Scientist: How does a nanobody grip a site where aromatic and aliphatic side chains on helices mix with polar groups and exposed backbone? The target is RNA polymerase subunit sigma-24 from Bacillales.

Target sequence: MIKAIKDSIMLKKIKEKDIDAVLSWFEARKSKFYKIGWAYLKNHHDVEDVFHNTILKVHDHIDTLKQDRYFETWVTSIFINECRDIYRRNKRRQQENAIEGSEAGQHPSDRLDLLDALDQVDEKFREPILLKYIQGFSQEEIAGILGLPLGTVKSRIYRGLLILRKEYGGAGHDMQ

Starting nanobody: EVQLVESGGGLVQAGGSLRLSCVASGITFDGYRTAWYRQPPGNERDWVATIFGGVTNYADSVKGRFTVSRDNAKNTLYLQMNSLEPEDTATYYCWDVVNDIWGQGTLVTVSS

Here is the predicted structure of the unmutated complex.
């Protein structure tokens, strides 16, 4: 089947306010989005909250998206912002109360070493790397998702990869 | 010619309000990401707020005080700024991701 036709049919249903179509769109992409959510939150319930909040926002705001070609980057930007909101809320609670930070969630499948290594990297470098290598977006798409100039995206990916190379220099090089 | 023109800046007392406008010409705001940034005197440009489709997001320092909106019929992006603080003093810029263009900026000065 031609992917573009299937995606066009799904988006048409989403624009008709069919919430089951939104759920189906995410189900087809759940593994990649879950990996992104896990990279921020390390908690299954928090990642599920991000999915739920994102689905509702897509459903509620789809009529404001005038150009269909932006749908995937638009949805991804909503998802990222939900992750950021919960991450910052969790970080504030941990600092206030010294809350024990044990995660109860299950680790995603293989290749977790990249996600663990990204924990050592500042959020501003981590985000574009996740979008490029987990989601497979172009640098131009990442600029649109994160709201950054393209040059900033390029430099943050470059700088983030340098940091990761230092972290992996003695231990993790063969993971790829 | 493609332009973004900000307006609505000025001098205001702490606790006051201002509404900034960003009018686009030569292009149409069409639901893609547009944003407000600000540059405090002697500092780098900081992100303030984003709107993408009808969905808005804010920097923590302005959340609850600032509201971004867009009127597509008027091709205009707005920033409503309430409960202004001296730390909000900056030149405010509108930015359109698709065309990678910035406005010339509008100065907001908040006095104590």

Colleague: It has to cover the greasy surfaces while giving buried polar groups hydrogen-bond partners. All structures and binding effects here are computed, not measured. Numbering runs sequentially along each chain, without an antibody scheme. Substitutions are always in the binder, and each mutant is compared with the reference, the best design so far.

Scientist: What happens with Y32K and V55S?

Colleague: That mutant comes out far behind in the prediction. In the reference, CDR1's Y32 rests against target Y70, and CDR2's V55 against target H61 and I78. Losing both hydrophobic contacts could be costly, but the mutant has no reliable pose to confirm that.

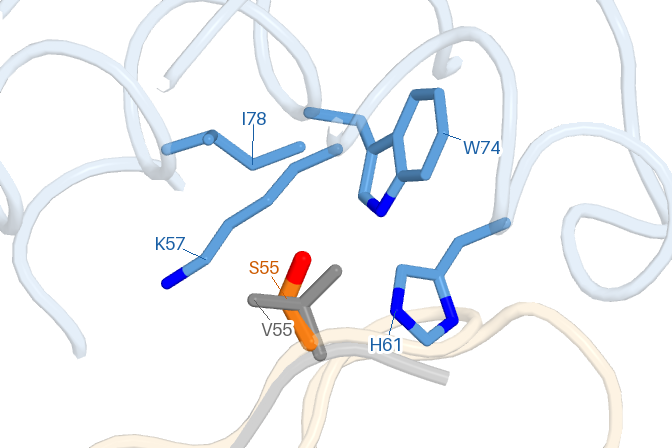
V55S overlaid on the reference pose near target H61, W74 and I78, with the old side chain gray, the new one orange and target residues blue. In every panel, a dashed line is a polar contact in that particular model; the text goes by what most predictions agree on, which may be fewer bonds.

Scientist: And D30K with F52V?

Colleague: The prediction puts it far behind, with no dependable pose. D30 in CDR1 only grazes target K66 and Q67, whereas F52 in CDR2 lies against target T73, W74 and S77. Valine probably covers less of that helix, though the charge reversal may contribute.

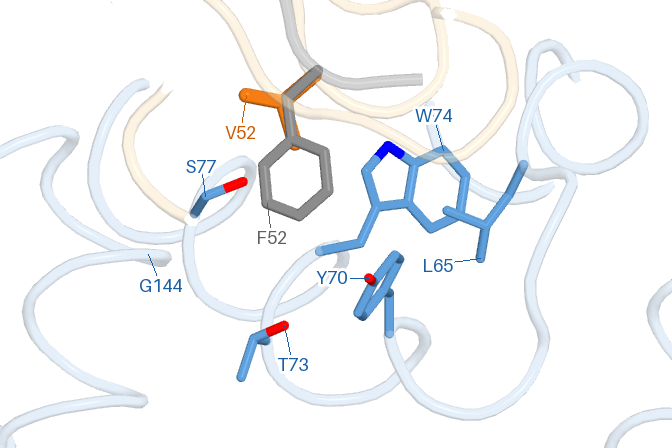
F52V overlaid on the reference pose near target T73, W74 and S77.

Scientist: How about D30R and V55P?

Colleague: Also far behind in the prediction, and its placement is uncertain. Arginine brings positive charge near target K66, while proline may distort the loop that meets target H61 and I78.

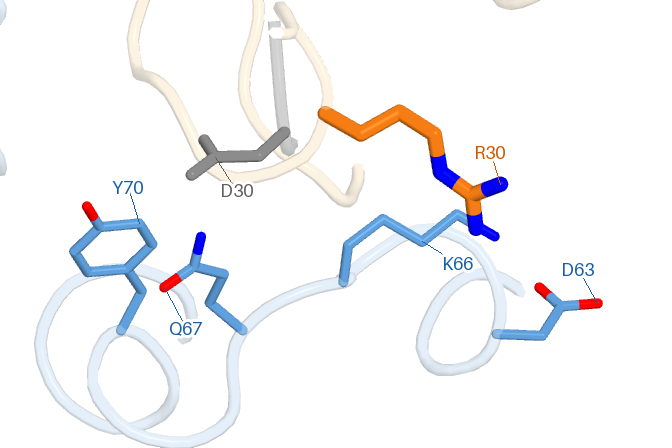
D30R overlaid on the reference pose near target K66, Q67 and Y70.

Scientist: What do G54R and N57Y do in CDR2?

Colleague: They leave the mutant far behind in the prediction. G54's backbone hydrogen-bonds to target T64, and N57 hydrogen-bonds to target N81. Larger side chains might disturb either bond, but no trustworthy pose emerges.

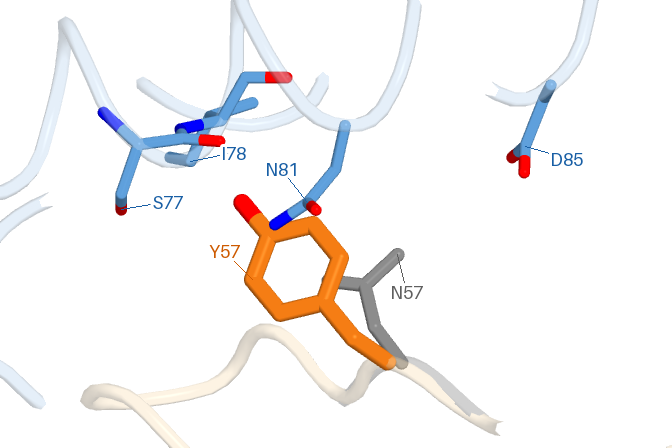
N57Y overlaid on the reference pose near target S77, N81 and D85.

Scientist: Take D30L with R33K.

Colleague: It comes out behind in the prediction. R33 in CDR1 hydrogen-bonds to the backbone of target G144 and I145 and touches target G147. Lysine keeps the charge but changes the geometry, and leucine removes the acid at 30. Without a reliable pose, the cause stays open.

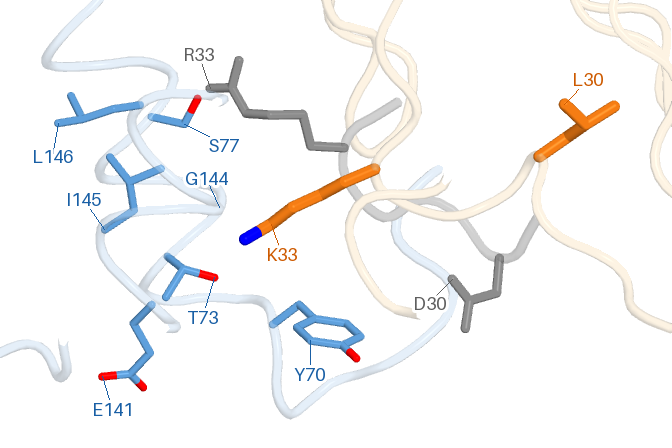
R33K and D30L, with target Y70, G144 and I145.

Scientist: Where do G54S and V98A land?

Colleague: Behind the reference in the prediction, with the pose unresolved. V98 in CDR3 only brushes target Y70. Even serine might strain the backbone shape that lets G54 bond to target T64, although alanine's share is unknown.

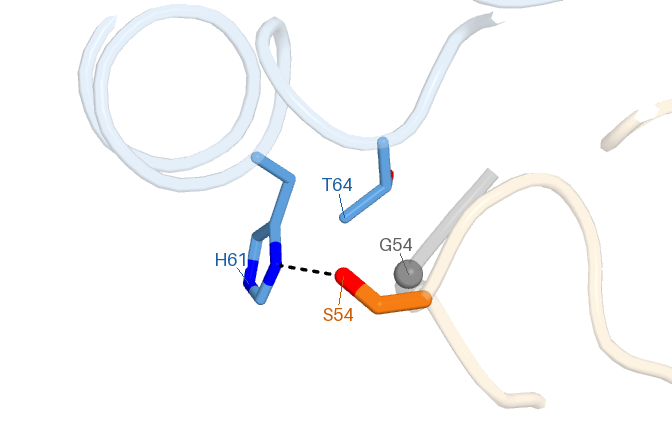
G54S, with target H61 and T64.

Scientist: And R33L with F52S?

Colleague: This pair falls far behind in the prediction and yields no convincing pose. Leucine cannot make arginine's hydrogen bonds, and serine gives up the ring against target W74. I suspect the ring, but the effects aren't separated.

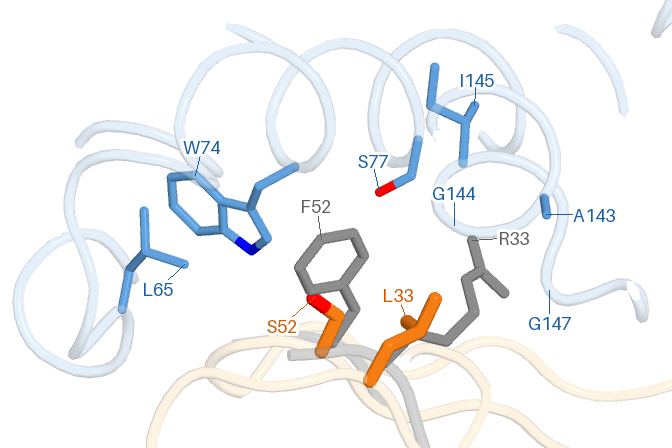
R33L and F52S overlaid on the reference pose near target W74, S77, G144 and I145.

Scientist: What about D30S and G53F?

Colleague: The prediction has it far behind. G53 in CDR2 bonds through its backbone to target T64, and phenylalanine may alter that loop's shape. Serine removes the negative charge near target K66. Both explanations are tentative, since the pose is uncertain.

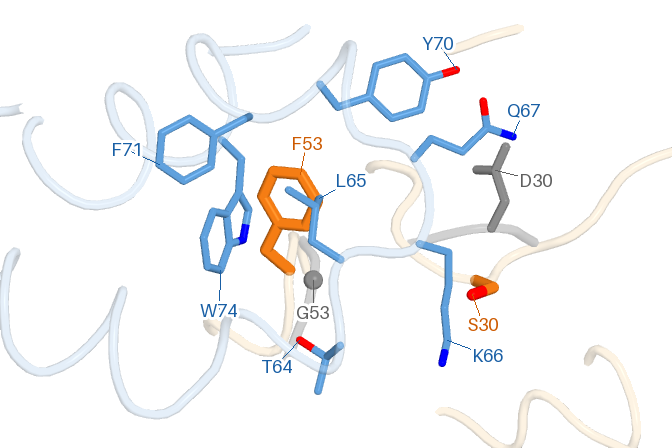
G53F and D30S overlaid on the reference pose near target T64, K66 and W74.

Scientist: How do F52Y and W95F fare?

Colleague: The mutant comes out ahead in the prediction and becomes the reference, carrying both substitutions forward. Y52 keeps the packing on target W74 and S77 and the backbone bond to W74, and adds a hydrogen bond to target T73. Tyrosine plausibly suits a patch that is both aromatic and polar. In CDR3, the smaller F95 still meets target L148 and P149 but leaves target G147, which binder V97 now covers. Either substitution could supply the gain.

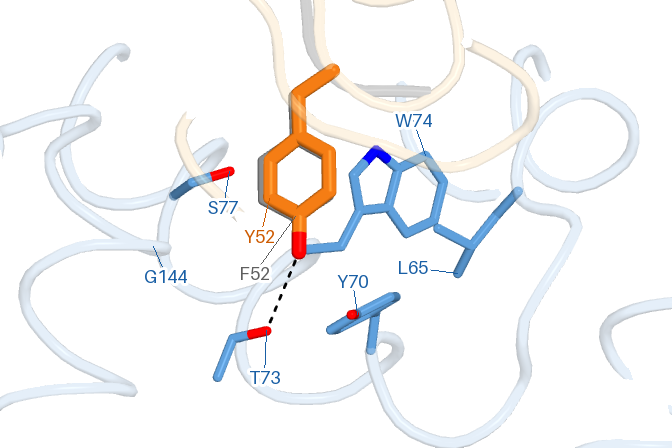
F52Y, with target Y70, T73, W74 and S77.

Scientist: On that reference, what about G31Y and G54R?

Colleague: Far behind in the prediction, with no settled pose. G31 in CDR1 lightly touches target T64, L65 and K66, next to where G54 bonds. Replacing both glycines may crowd that stretch or restrict the binder's loops.

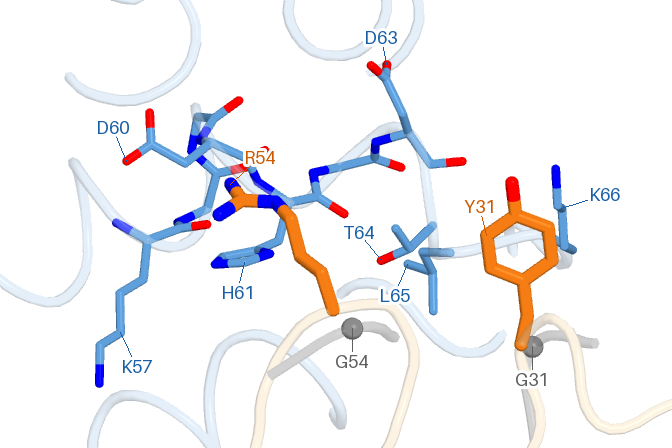
G31Y and G54R overlaid on the reference pose near target H61, T64, L65 and K66.

Scientist: And R33V with V98Y?

Colleague: This mutant comes out far ahead in the prediction, so both substitutions join the reference. V33 gives up arginine's backbone hydrogen bonds and its contact with target G147, retaining the packing on target G144. V98 had been resting on target Y70, yet Y98 has no consistent target contact.

Scientist: Then where does the gain come from?

Colleague: The substituted residues' own contacts don't explain it. Elsewhere, binder Y52 now packs against target Y70 and bonds to its backbone, and binder V97 reaches target A143. The pair may let neighbors settle closer, but neither substitution can be credited alone.

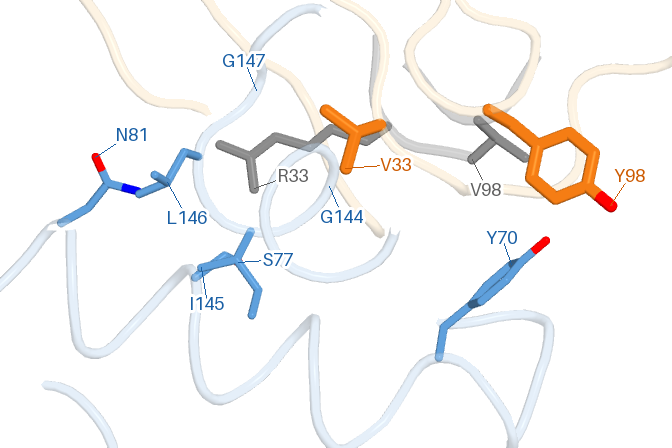
R33V and V98Y, with target Y70, G144, I145 and G147.

Scientist: What follows from D30A and Y52V?

Colleague: The mutant drops far behind in the prediction, without a credible pose. In this reference, D30 hydrogen-bonds to target Q67 and Y70, while Y52 spans target Y70, T73, W74 and S77. Alanine and valine can make no side-chain hydrogen bonds, and valine offers much less surface, so both losses probably matter.

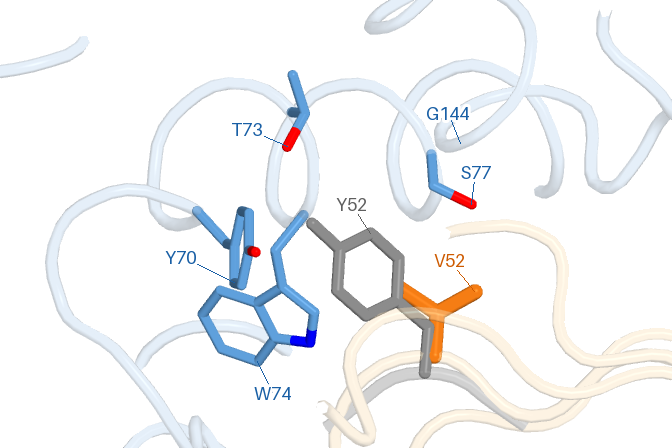
Y52V, with target Y70, T73, W74 and S77.

Scientist: How about G53K and D100N?

Colleague: They come out far behind in the prediction, and the pose is unclear. D100 in CDR3 bonds to the backbone of target L150, where neutral asparagine may be a weaker acceptor. Lysine could unsettle G53's bond to target T64.

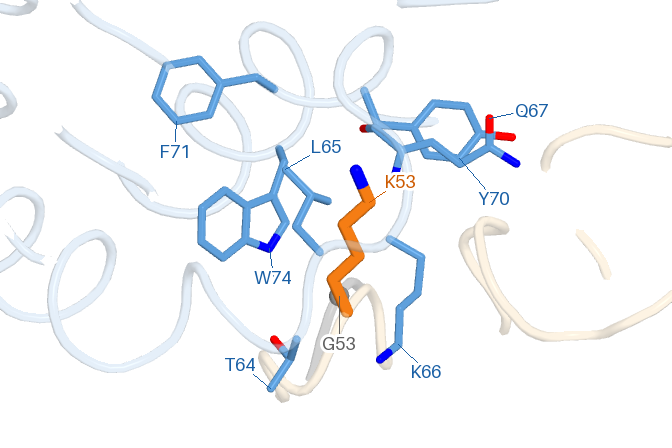
G53K overlaid on the reference pose near target T64, L65 and K66.

Scientist: And N57L with F95L?

Colleague: The prediction places it far behind, again with no firm pose. Leucine at 57 sets a nonpolar group beside target N81, which N57 contacts. At 95, it removes the flat ring against target L148 and P149. Either mismatch might be responsible.

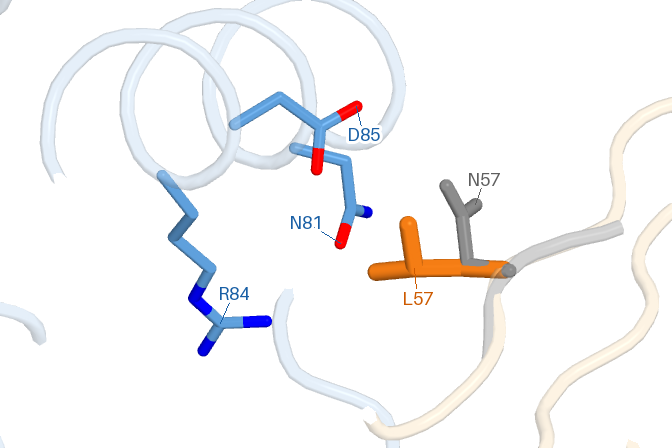
N57L overlaid on the reference pose near target N81, R84 and D85.

Scientist: What do Y32Q and G53L give?

Colleague: A mutant far behind in the prediction. Y32 packs against target Y70 and G144, whereas Q32 only skims target Q67 and Y70. L53 keeps the backbone bond to target T64 and adds packing on target T64, L65 and W74, and binder Y98 reaches target G144. So a side chain can fit at 53, but the extra contacts apparently don't offset the lost ring or possible loop strain.

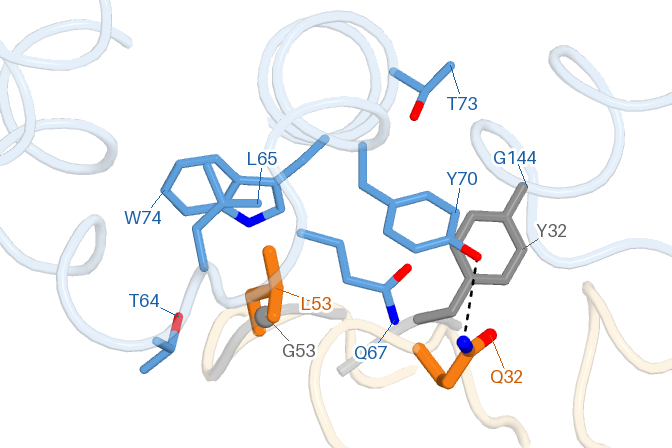
G53L and Y32Q, with target T64, L65, Y70, W74 and G144.

Scientist: Which design is best overall?

Colleague: The one with R33V, F52Y, W95F and V98Y. It comes out far ahead of the start in the prediction, with a confidently modelled interface.

Final nanobody: EVQLVESGGGLVQAGGSLRLSCVASGITFDGYVTAWYRQPPGNERDWVATIYGGVTNYADSVKGRFTVSRDNAKNTLYLQMNSLEPEDTATYYCFDVYNDIWGQGTLVTVSS

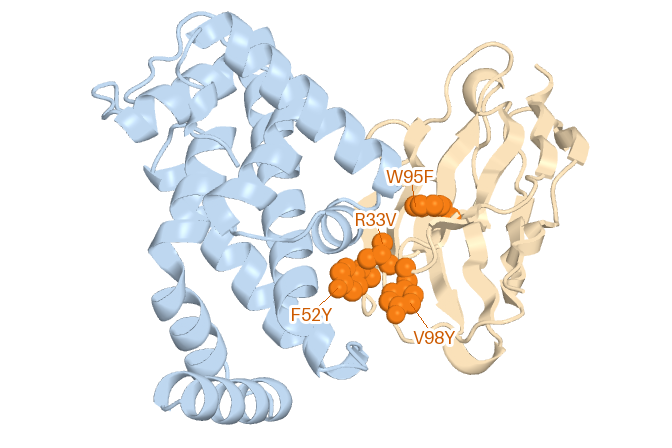
The final complex, with the target pale blue, the binder pale orange and side chains that differ from the start as orange spheres.

Scientist: So what does this target want from a binder?

Colleague: The predictions favor aromatic rings at three binder positions: tyrosine at 52 along target Y70 to S77, tyrosine at 32 against target Y70 and G144, and phenylalanine at 95 on target L148 and P149. Compact valines at 33, 55 and 97 cover target G144, I78 and A143 respectively, with V33 favored alongside Y98.

Polar contacts complete the modelled interface: binder D30 with target Q67 and Y70, N57 with target N81, and D100 with the backbone of target L150. From the framework, Y37 bonds to the backbone of target G147, while D60 and K63 form salt bridges with target R88 and D85.

The predictions argue against removing those rings, replacing the glycines at 31, 53 and 54, or losing the acids at 30 and 100. Because every substitution comes with a partner, each single-position preference remains an inference.